The starting design is a nanobody modelled against the sulfurtransferase complex subunit TusB from a Pseudomonadales bacterium. It sits over a target loop, with CDR3 reaching along the adjoining strand.

Target sequence: MSTLHIINKQLPAQGLSACLRVMRPGDAILLIEDGVYLCATEPIAALPDTVHCHVLQEDLQARGLALPVAADNCQMVNYTGFVTLVCSHSRSLGWC

Starting nanobody: DVQLVESGGGVVQPGGSLRLSCVASGYDFSLMRMGWYRQAPGKEREKVAHIGTDGSTDYADSAKGRFTISRDESKNTVYLQMNSLRPEDTAAYYCRANPLNAIGPYWGQGTLVTVSS

Modelled complex:
């Protein structure tokens, strides 16, 4: 069983740490809306190999952002990839 | 399926230069964020350089001013030009690809660089 953790706003450090503590191997993070600002943070950069971070390209573009090249552990997805990602996990949890 | 093949490693004296190449196949290269990593004996794998789909670059502090990452869209190839090499640059160098909509990154098998007098 795998969980997709959806973050749709910029969380304080405590909130992001809480998400990271409950993640299990096979879980993924998806950054959408204002959550896309998190893609270059230290906790995201330190994720173990068994946890993948994804960021929605359309939400970066809507904010005039590009995924920083230094954020190499965040994988870009477009809307097609977003649908595939959601369908490939057993459940989703929102972190607002 | 993405495949990454590194080449260009070898033995070089301190102060020398090497150019590493990584040929990517199995995906649209223009949608791949690319990078170079290295792992010295007994150490963790560490970032060296990254290049985005727009050509933007980022370098580890140990590489700044000496190494240059570049990409050639016509050859589906990413390069690492390494100048002013030092013994501490001795490592296995790995190509890494991060394609759009991929679940995770892809790694090459590595090419060995030895810097010794």
């Amino acid at each position: 069983m795998s969980t997709l953790h959806i973050i749709n706003k910029q969380l304080p450090a405590q909130g992001l740490s809480a998400c990271l503590r409950v993640m299990r191997p096979g879980d993924a993070i998806l950054l959408i809306e204002d959550g896309v600002y998190l893609c270059a943070t230290e906790p995201i950069a330190a994720l173990p190999d068994t946890v993948h971070c994804h960021v929605l390209q359309e939400d970066l573009q809507a904010r005039g952002l590009a995924l920083p090249v230094a954020a190499d552990n965040c994988q870009m997805v477009n809307y097609t990839g977003f649908v595939t990602l959601v369908c490939s996990h057993s459940r989703s949890l929102g972190w607002c | 399926d993405v495949q990454l093949v590194e080449s260009g490693g070898g033995v070089v004296q301190p102060g020398g230069s090497l150019r590493l190449s990584c040929v990517a196949s199995g995906y649209d290269f223009s949608l791949m964020r690319m990078g170079w990593y290295r792992q010295a004996p007994g150490k963790e794998r560490e970032k060296v350089a990254h290049i985005g789909t727009d050509g933007s670059t980022d370098y580890a502090d140990s590489a700044k001013g000496r190494f240059t990452i570049s990409r050639d869209e016509s050859k589906n190839t990413v390069y690492l030009q390494m100048n002013s090499l030092r013994p501490e640059d001795t490592a296995a160098y790995y190509c890494r690809a991060n394609p759009l909509n991929a679940i995770g990154p892809y790694w090459g098998q590595g090419t060995l660089v030895t810097v010794s007098s």

Residues are numbered sequentially along each chain, not by an antibody scheme. Binder Arg33 in CDR1 rests against target Leu67 and hydrogen-bonds to the loop's backbone, while binder Tyr37, His50 and Arg96 converge on target Asp72. In CDR3, Leu100 and Asn101 engage the target strand from Met76 to Asn78. All structures and changes in binding described here are predictions, not measurements. Each variant is built from, and compared with, the best design so far, called the incumbent.

Q: What does G52F do in CDR2?

A: Computed binding goes down sharply. Binder Gly52 only grazes target Val69, and with phenylalanine the nanobody has no reliably predicted placement. There may be no room for a ring so near the target loop, or CDR2 may need glycine's backbone freedom. The starting design remains the incumbent.

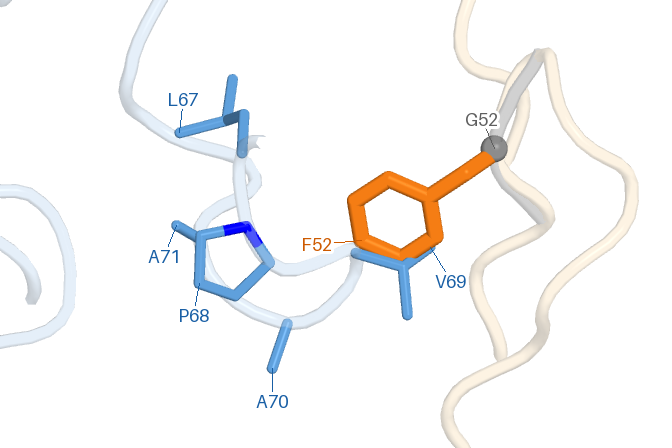
G52F is laid onto the earlier design's pose beside target Leu67 to Ala71, with the old side chain gray, the new one orange and target residues blue. Each close-up shows one of several predicted models, with close polar atoms joined by dashes; the discussion ignores those that don't recur across predictions.

Q: How does G104L fare in CDR3?

A: It outperforms the starting design in silico and becomes the incumbent. Glycine makes only glancing contact with target His52 and Gln75, whereas leucine settles against that histidine. The added nonpolar contact is a plausible source of the gain.

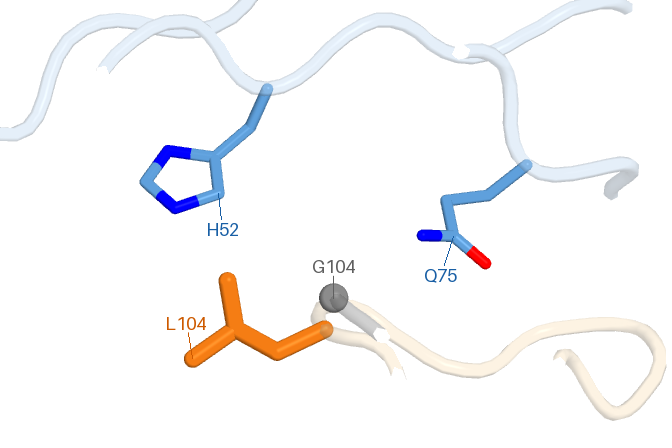
G104L is shown with target His52 and Gln75.

Q: What follows from L100Y/A102P, both in CDR3?

A: The pair is predicted to diminish binding greatly and is dropped. Binder Leu100 lies against target Met76 and Val77, and binder Ala102 brushes target His54 and Gln75; the variant cannot be placed with confidence. Tyrosine's bulk or proline's constrained backbone could be responsible.

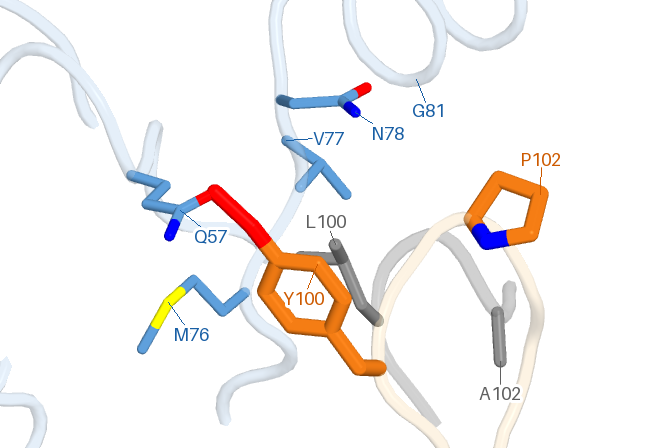
L100Y/A102P is shown with target Gln57, Met76, Val77, Asn78 and Gly81.

Q: What about D58E/N101L, spanning CDR2 and CDR3?

A: This variant underperforms badly in silico, and the incumbent stands. Its position on the target is uncertain. Beforehand, binder Asp58 touches target Ala70, while binder Asn101 hydrogen-bonds with target Met76 and Asn78. Leucine has no side-chain amide to offer that strand, which may matter, though the longer acid at position 58 could also contribute.

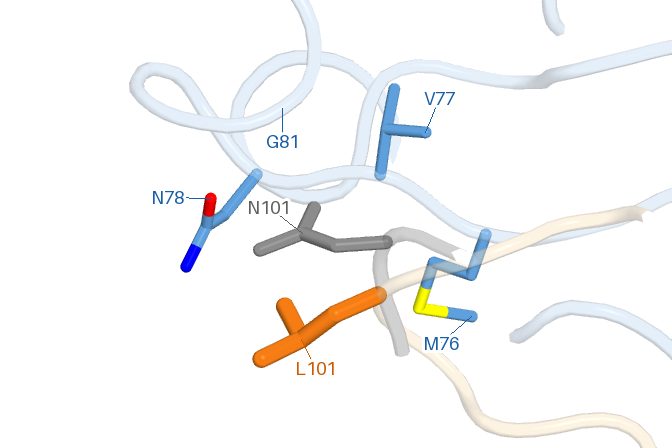
N101L is laid onto the earlier design's pose near target Met76, Val77, Asn78 and Gly81.

Q: How does CDR2 respond to H50R/D58Y?

A: Computed binding goes up, and both replacements are kept. Where binder His50 lies against target Asp72, the longer Arg50 also reaches target Val69 and Ala70, hydrogen-bonding to the Val69 backbone. Binder Tyr58 retains the contact with target Ala70, and in the framework Lys47 gains a salt bridge to target Asp72 as Tyr37 closes against it. The pair seems to enclose the target loop more fully, but neither replacement can be credited alone.

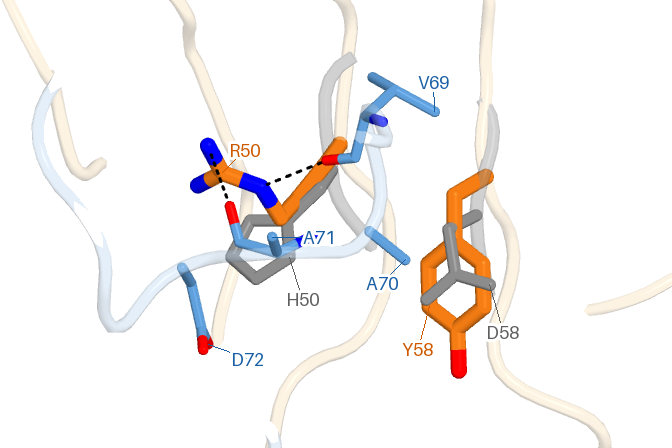
H50R/D58Y is shown with target Val69, Ala70, Ala71 and Asp72.

Q: What happens with R50H/A102E, which restores the CDR2 histidine and puts an acid in CDR3?

A: A large fall in computed binding leaves the incumbent in place. Binder His50 still touches target Val69 and Asp72 but lacks arginine's hydrogen bond to the loop. Binder Ala102 by now has a backbone hydrogen bond to target Gln75, which Glu102 loses. Either loss might outweigh the contacts gained elsewhere.

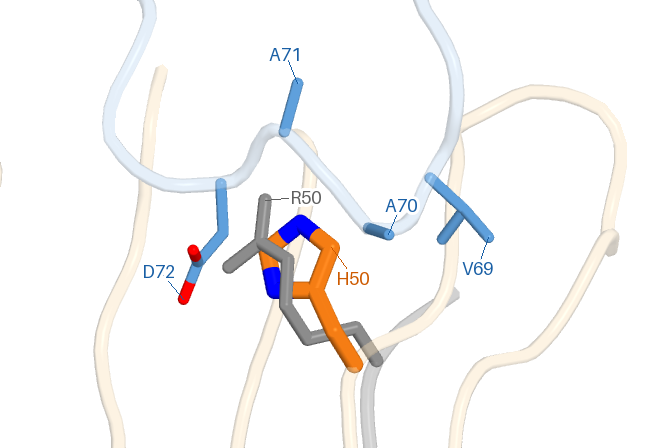
R50H is shown with target Val69 to Asp72.

Q: What comes of N98E/P99T, early in CDR3?

A: It is predicted to boost binding and becomes the incumbent. Binder Glu98 rests against target Gln75 instead of hydrogen-bonding to it as asparagine does. Binder Thr99, replacing a proline with little contact, bonds to that glutamine through its backbone. Binder Leu100 gains contact with target Gln57 and a backbone pairing with target Asn78, although binder Arg96 loses its salt bridge to target Asp72. Removing proline frees a backbone NH and may let CDR3 realign along the strand, but the replacements' effects are not separated here.

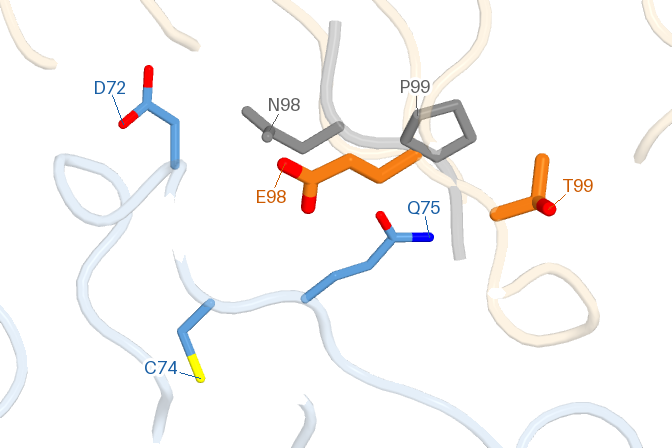
N98E/P99T is shown with target Asp72, Cys74 and Gln75.

Q: Where does G52P/I103V, in CDR2 and CDR3, lead?

A: The variant underperforms in silico and is set aside. Binder Val103 preserves isoleucine's contacts with target His54, Thr84 and Leu85. Binder Pro52 meets target Val69 more closely than glycine does, but binder Arg33 loses its hold on target Leu67 and Pro68. Proline may shift the fit against the loop, or the smaller valine may fill its space less well.

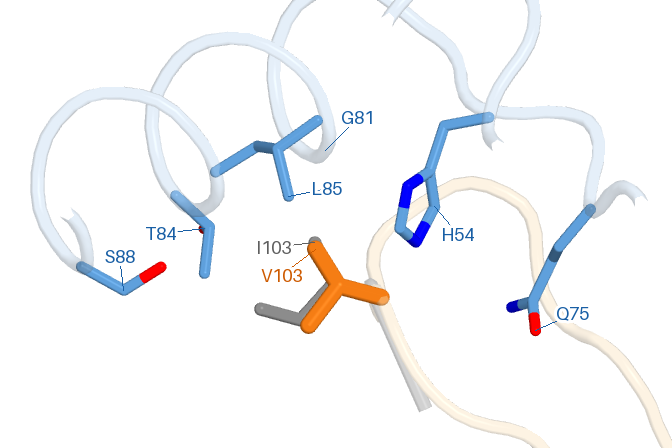
I103V is shown with target His54, Gln75, Gly81, Thr84, Leu85 and Ser88.

Q: What is the effect of E98Q, exchanging a CDR3 acid for its amide?

A: Computed binding goes down, so Glu98 stays. Glutamine adds hydrogen bonds to target Gln75 and to the backbone of target Asp72 and Cys74. However, binder Thr99 and Leu100 lose their backbone bonds to the strand, and binder Asn101 resumes its earlier pairing with target Met76. New local bonds apparently come at the cost of a better arrangement of the whole loop.

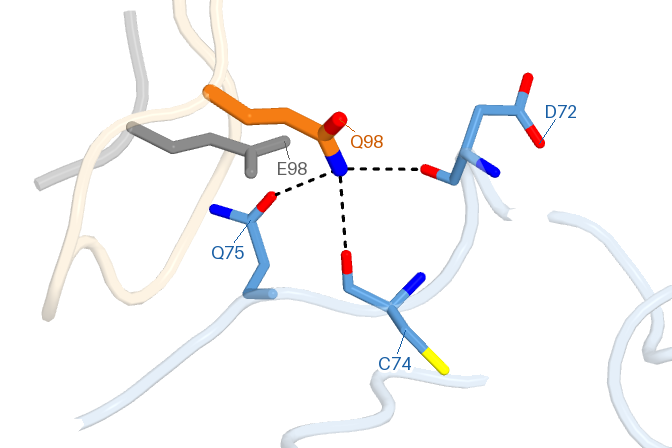
E98Q is shown with target Asp72, Cys74 and Gln75.

Q: And N101H, in the middle of CDR3?

A: It is predicted to diminish binding severely and is not kept. The incumbent's Asn101 leans on target Thr80, whereas the histidine variant has no dependable pose. The ring may be too large for this spot at the edge of the target helix.

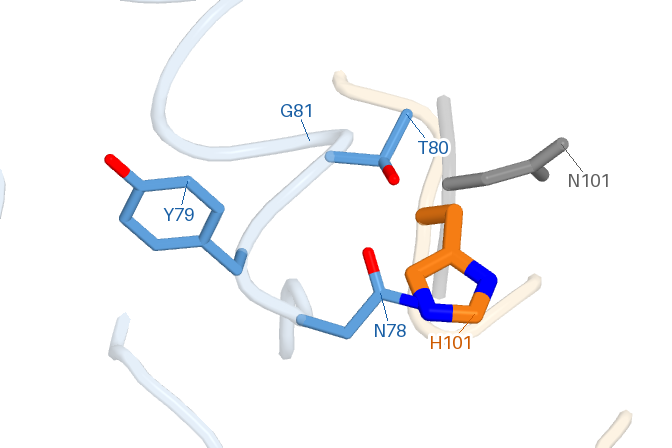
N101H is laid onto the earlier design's pose near target Asn78, Tyr79, Thr80 and Gly81.

Q: How do the neighbouring CDR3 replacements T99I/L100D compare with the incumbent?

A: They underperform by a wide margin in silico and are discarded. Binder Ile99 keeps the backbone bond to target Gln75. Binder Asp100 holds only target Met76, giving up leucine's contacts with Gln57 and Asn78, and binder Ile103 leaves target Thr84 and Leu85. A short, charged side chain is probably a poor partner for methionine, although isoleucine may share the blame.

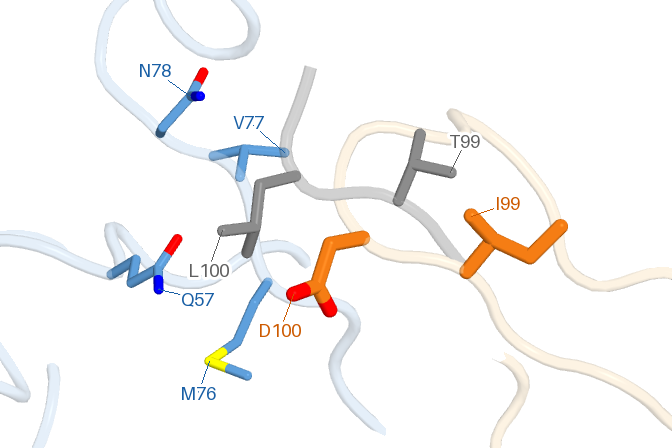
T99I/L100D is shown with target Gln57, Met76, Val77 and Asn78.

Q: What does A102L do on its own in CDR3?

A: Computed binding drops steeply, and alanine is retained. Both residues make the same backbone hydrogen bond to target Gln75, so the contacts do not explain the result. A larger side chain might disturb the shape of CDR3 itself.

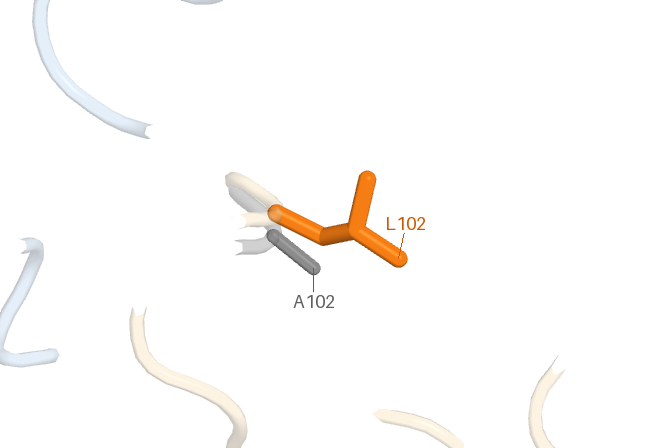
A102L is shown with no target residue close enough to be drawn.

Q: What if CDR3 takes two serines, as N101S/A102S?

A: The predicted loss of binding is large, and the incumbent holds. Binder Asn101 and Ala102 contact target Thr80 and Gln75 respectively, but no trustworthy placement emerges with the serines. Since serine is small, excess bulk is unlikely to be the only way to upset this segment; its particular shape and polarity may count too.

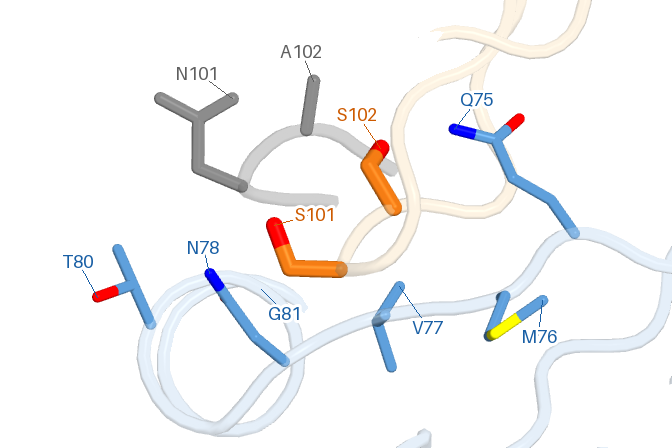
N101S/A102S is laid onto the earlier design's pose near target Gln75 to Asn78, Thr80 and Gly81.

Q: How does T99A/L104P play out across CDR3?

A: It heavily underperforms in silico and is rejected. Binder Ala99 lacks threonine's backbone bond to target Gln75. Binder Leu104 by now only skims that glutamine, and Pro104 has no consistent target contact. Between them, binder Leu100 and Ile103 lose their backbone bonds to target Asn78 and His54, suggesting that one or both replacements distort the intervening stretch.

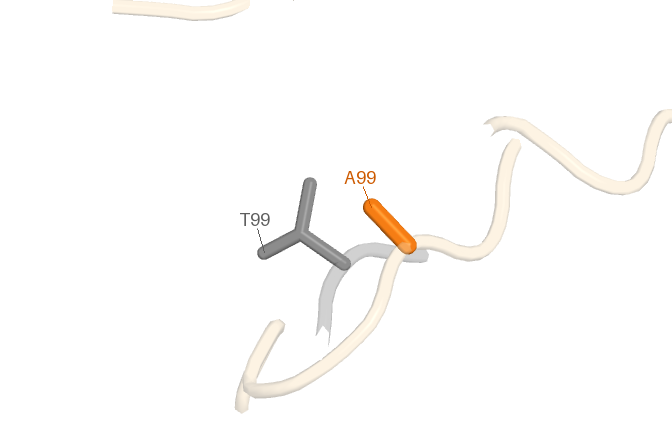
T99A is shown with no target residue near enough to be drawn.

Q: What results from L100H/I103T, which makes two CDR3 side chains polar?

A: Computed binding goes far down, and neither is carried forward. Binder His100 keeps leucine's contacts and adds a hydrogen bond to target Gln57. Binder Thr103 still meets target Thr84 and Leu85 and keeps its backbone bond to target His54, but no longer nestles against that histidine. These modest changes hardly explain so large a fall; the cost of burying polar groups is one possibility.

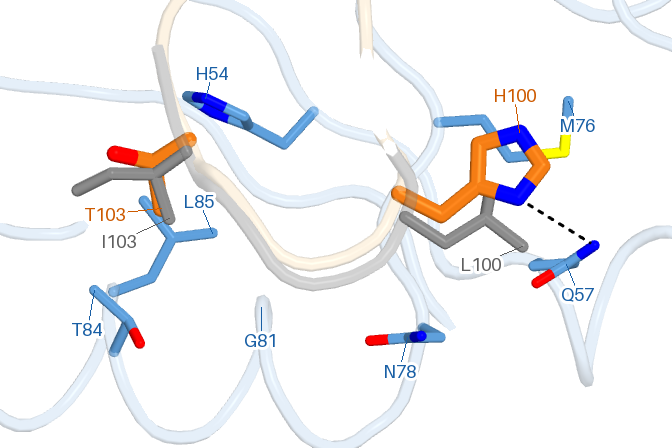
L100H/I103T is shown with target residues including His54, Gln57, Met76, Asn78, Thr84 and Leu85.

Q: What does G52F do now that CDR2 carries Arg50 and Tyr58?

A: Once more it is predicted to diminish binding greatly, so glycine stays. The light touch of binder Gly52 on target Val69 again gives way to an unresolved placement. The same outcome in two backgrounds suggests a constraint belonging to the position itself.

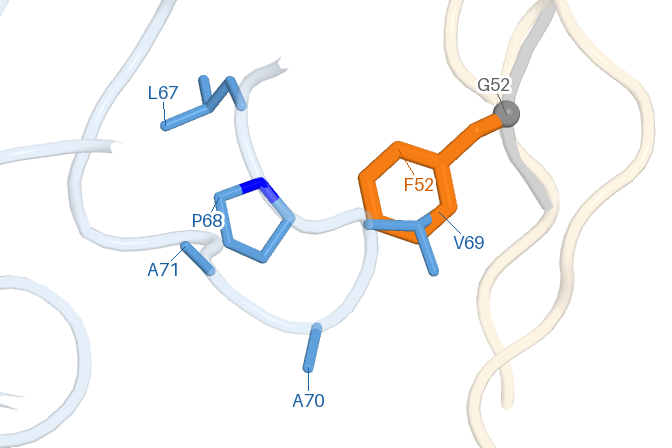
G52F is laid onto the earlier design's pose beside target Leu67 to Ala71.

Q: How does E98N/L104P fare, toward either end of CDR3?

A: The incumbent far outperforms it in silico and is retained. Binder Asn98 scarcely reaches target Gln75, against which glutamate rests, and Pro104 loses even leucine's faint contact there. Binder Asn101 parts from target Thr80, and binder Ile103 loses its contact with target Thr84 and its bond to target His54. That bond disappears in both variants containing Pro104, which points toward proline without isolating it.

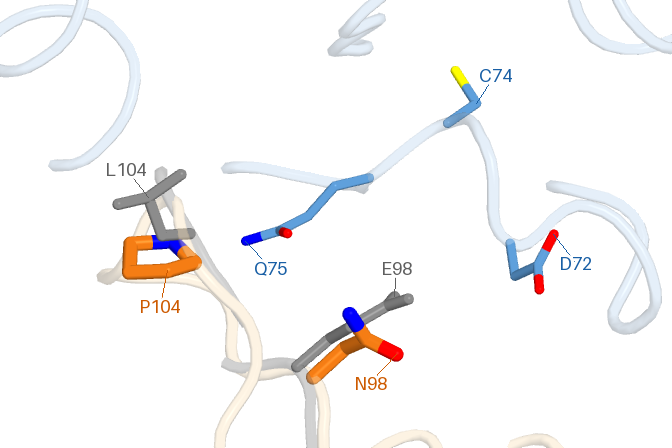
E98N/L104P is shown with target Asp72, Cys74 and Gln75.

The best design overall carries H50R/D58Y/N98E/P99T/G104L. It far outperforms the starting design in silico, and its interface is predicted with confidence.

Final nanobody: DVQLVESGGGVVQPGGSLRLSCVASGYDFSLMRMGWYRQAPGKEREKVARIGTDGSTYYADSAKGRFTISRDESKNTVYLQMNSLRPEDTAAYYCRAETLNAILPYWGQGTLVTVSS

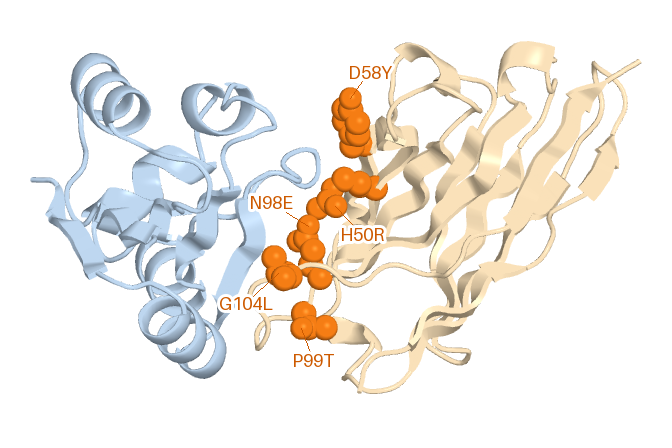
The whole final complex is shown with the target pale blue, the binder pale orange and the side chains that differ from the start as orange spheres.

The predictions favor a binder that holds the target loop and its adjoining strand together. At the loop, they favor long, basic side chains: binder Arg33, Lys47, Arg50 and Arg96 hydrogen-bond to the target backbone, while binder Tyr37 and Lys47 engage target Asp72. Binder Tyr58, introduced alongside Arg50, covers target Ala70.

Along the strand, they favor binder Glu98 against target Gln75, with backbone hydrogen bonds from binder Thr99, Leu100 and Ala102. Nonpolar side chains appear to suit binder position 100, beside target Met76, and position 103, against target His54, Thr84 and Leu85. Leucine is preferred to glycine at binder position 104, although its direct contact ends up slight.

The predictions argue for keeping binder Gly52, Asn101 and Ala102, where bulkier replacements fare poorly even alone. Less certainly, because the evidence comes from pairs, they discourage proline at binder positions 52, 102 and 104 and polar residues at 100 and 103. They also disfavor extra side-chain hydrogen bonds when these displace CDR3's backbone bonds to the target strand.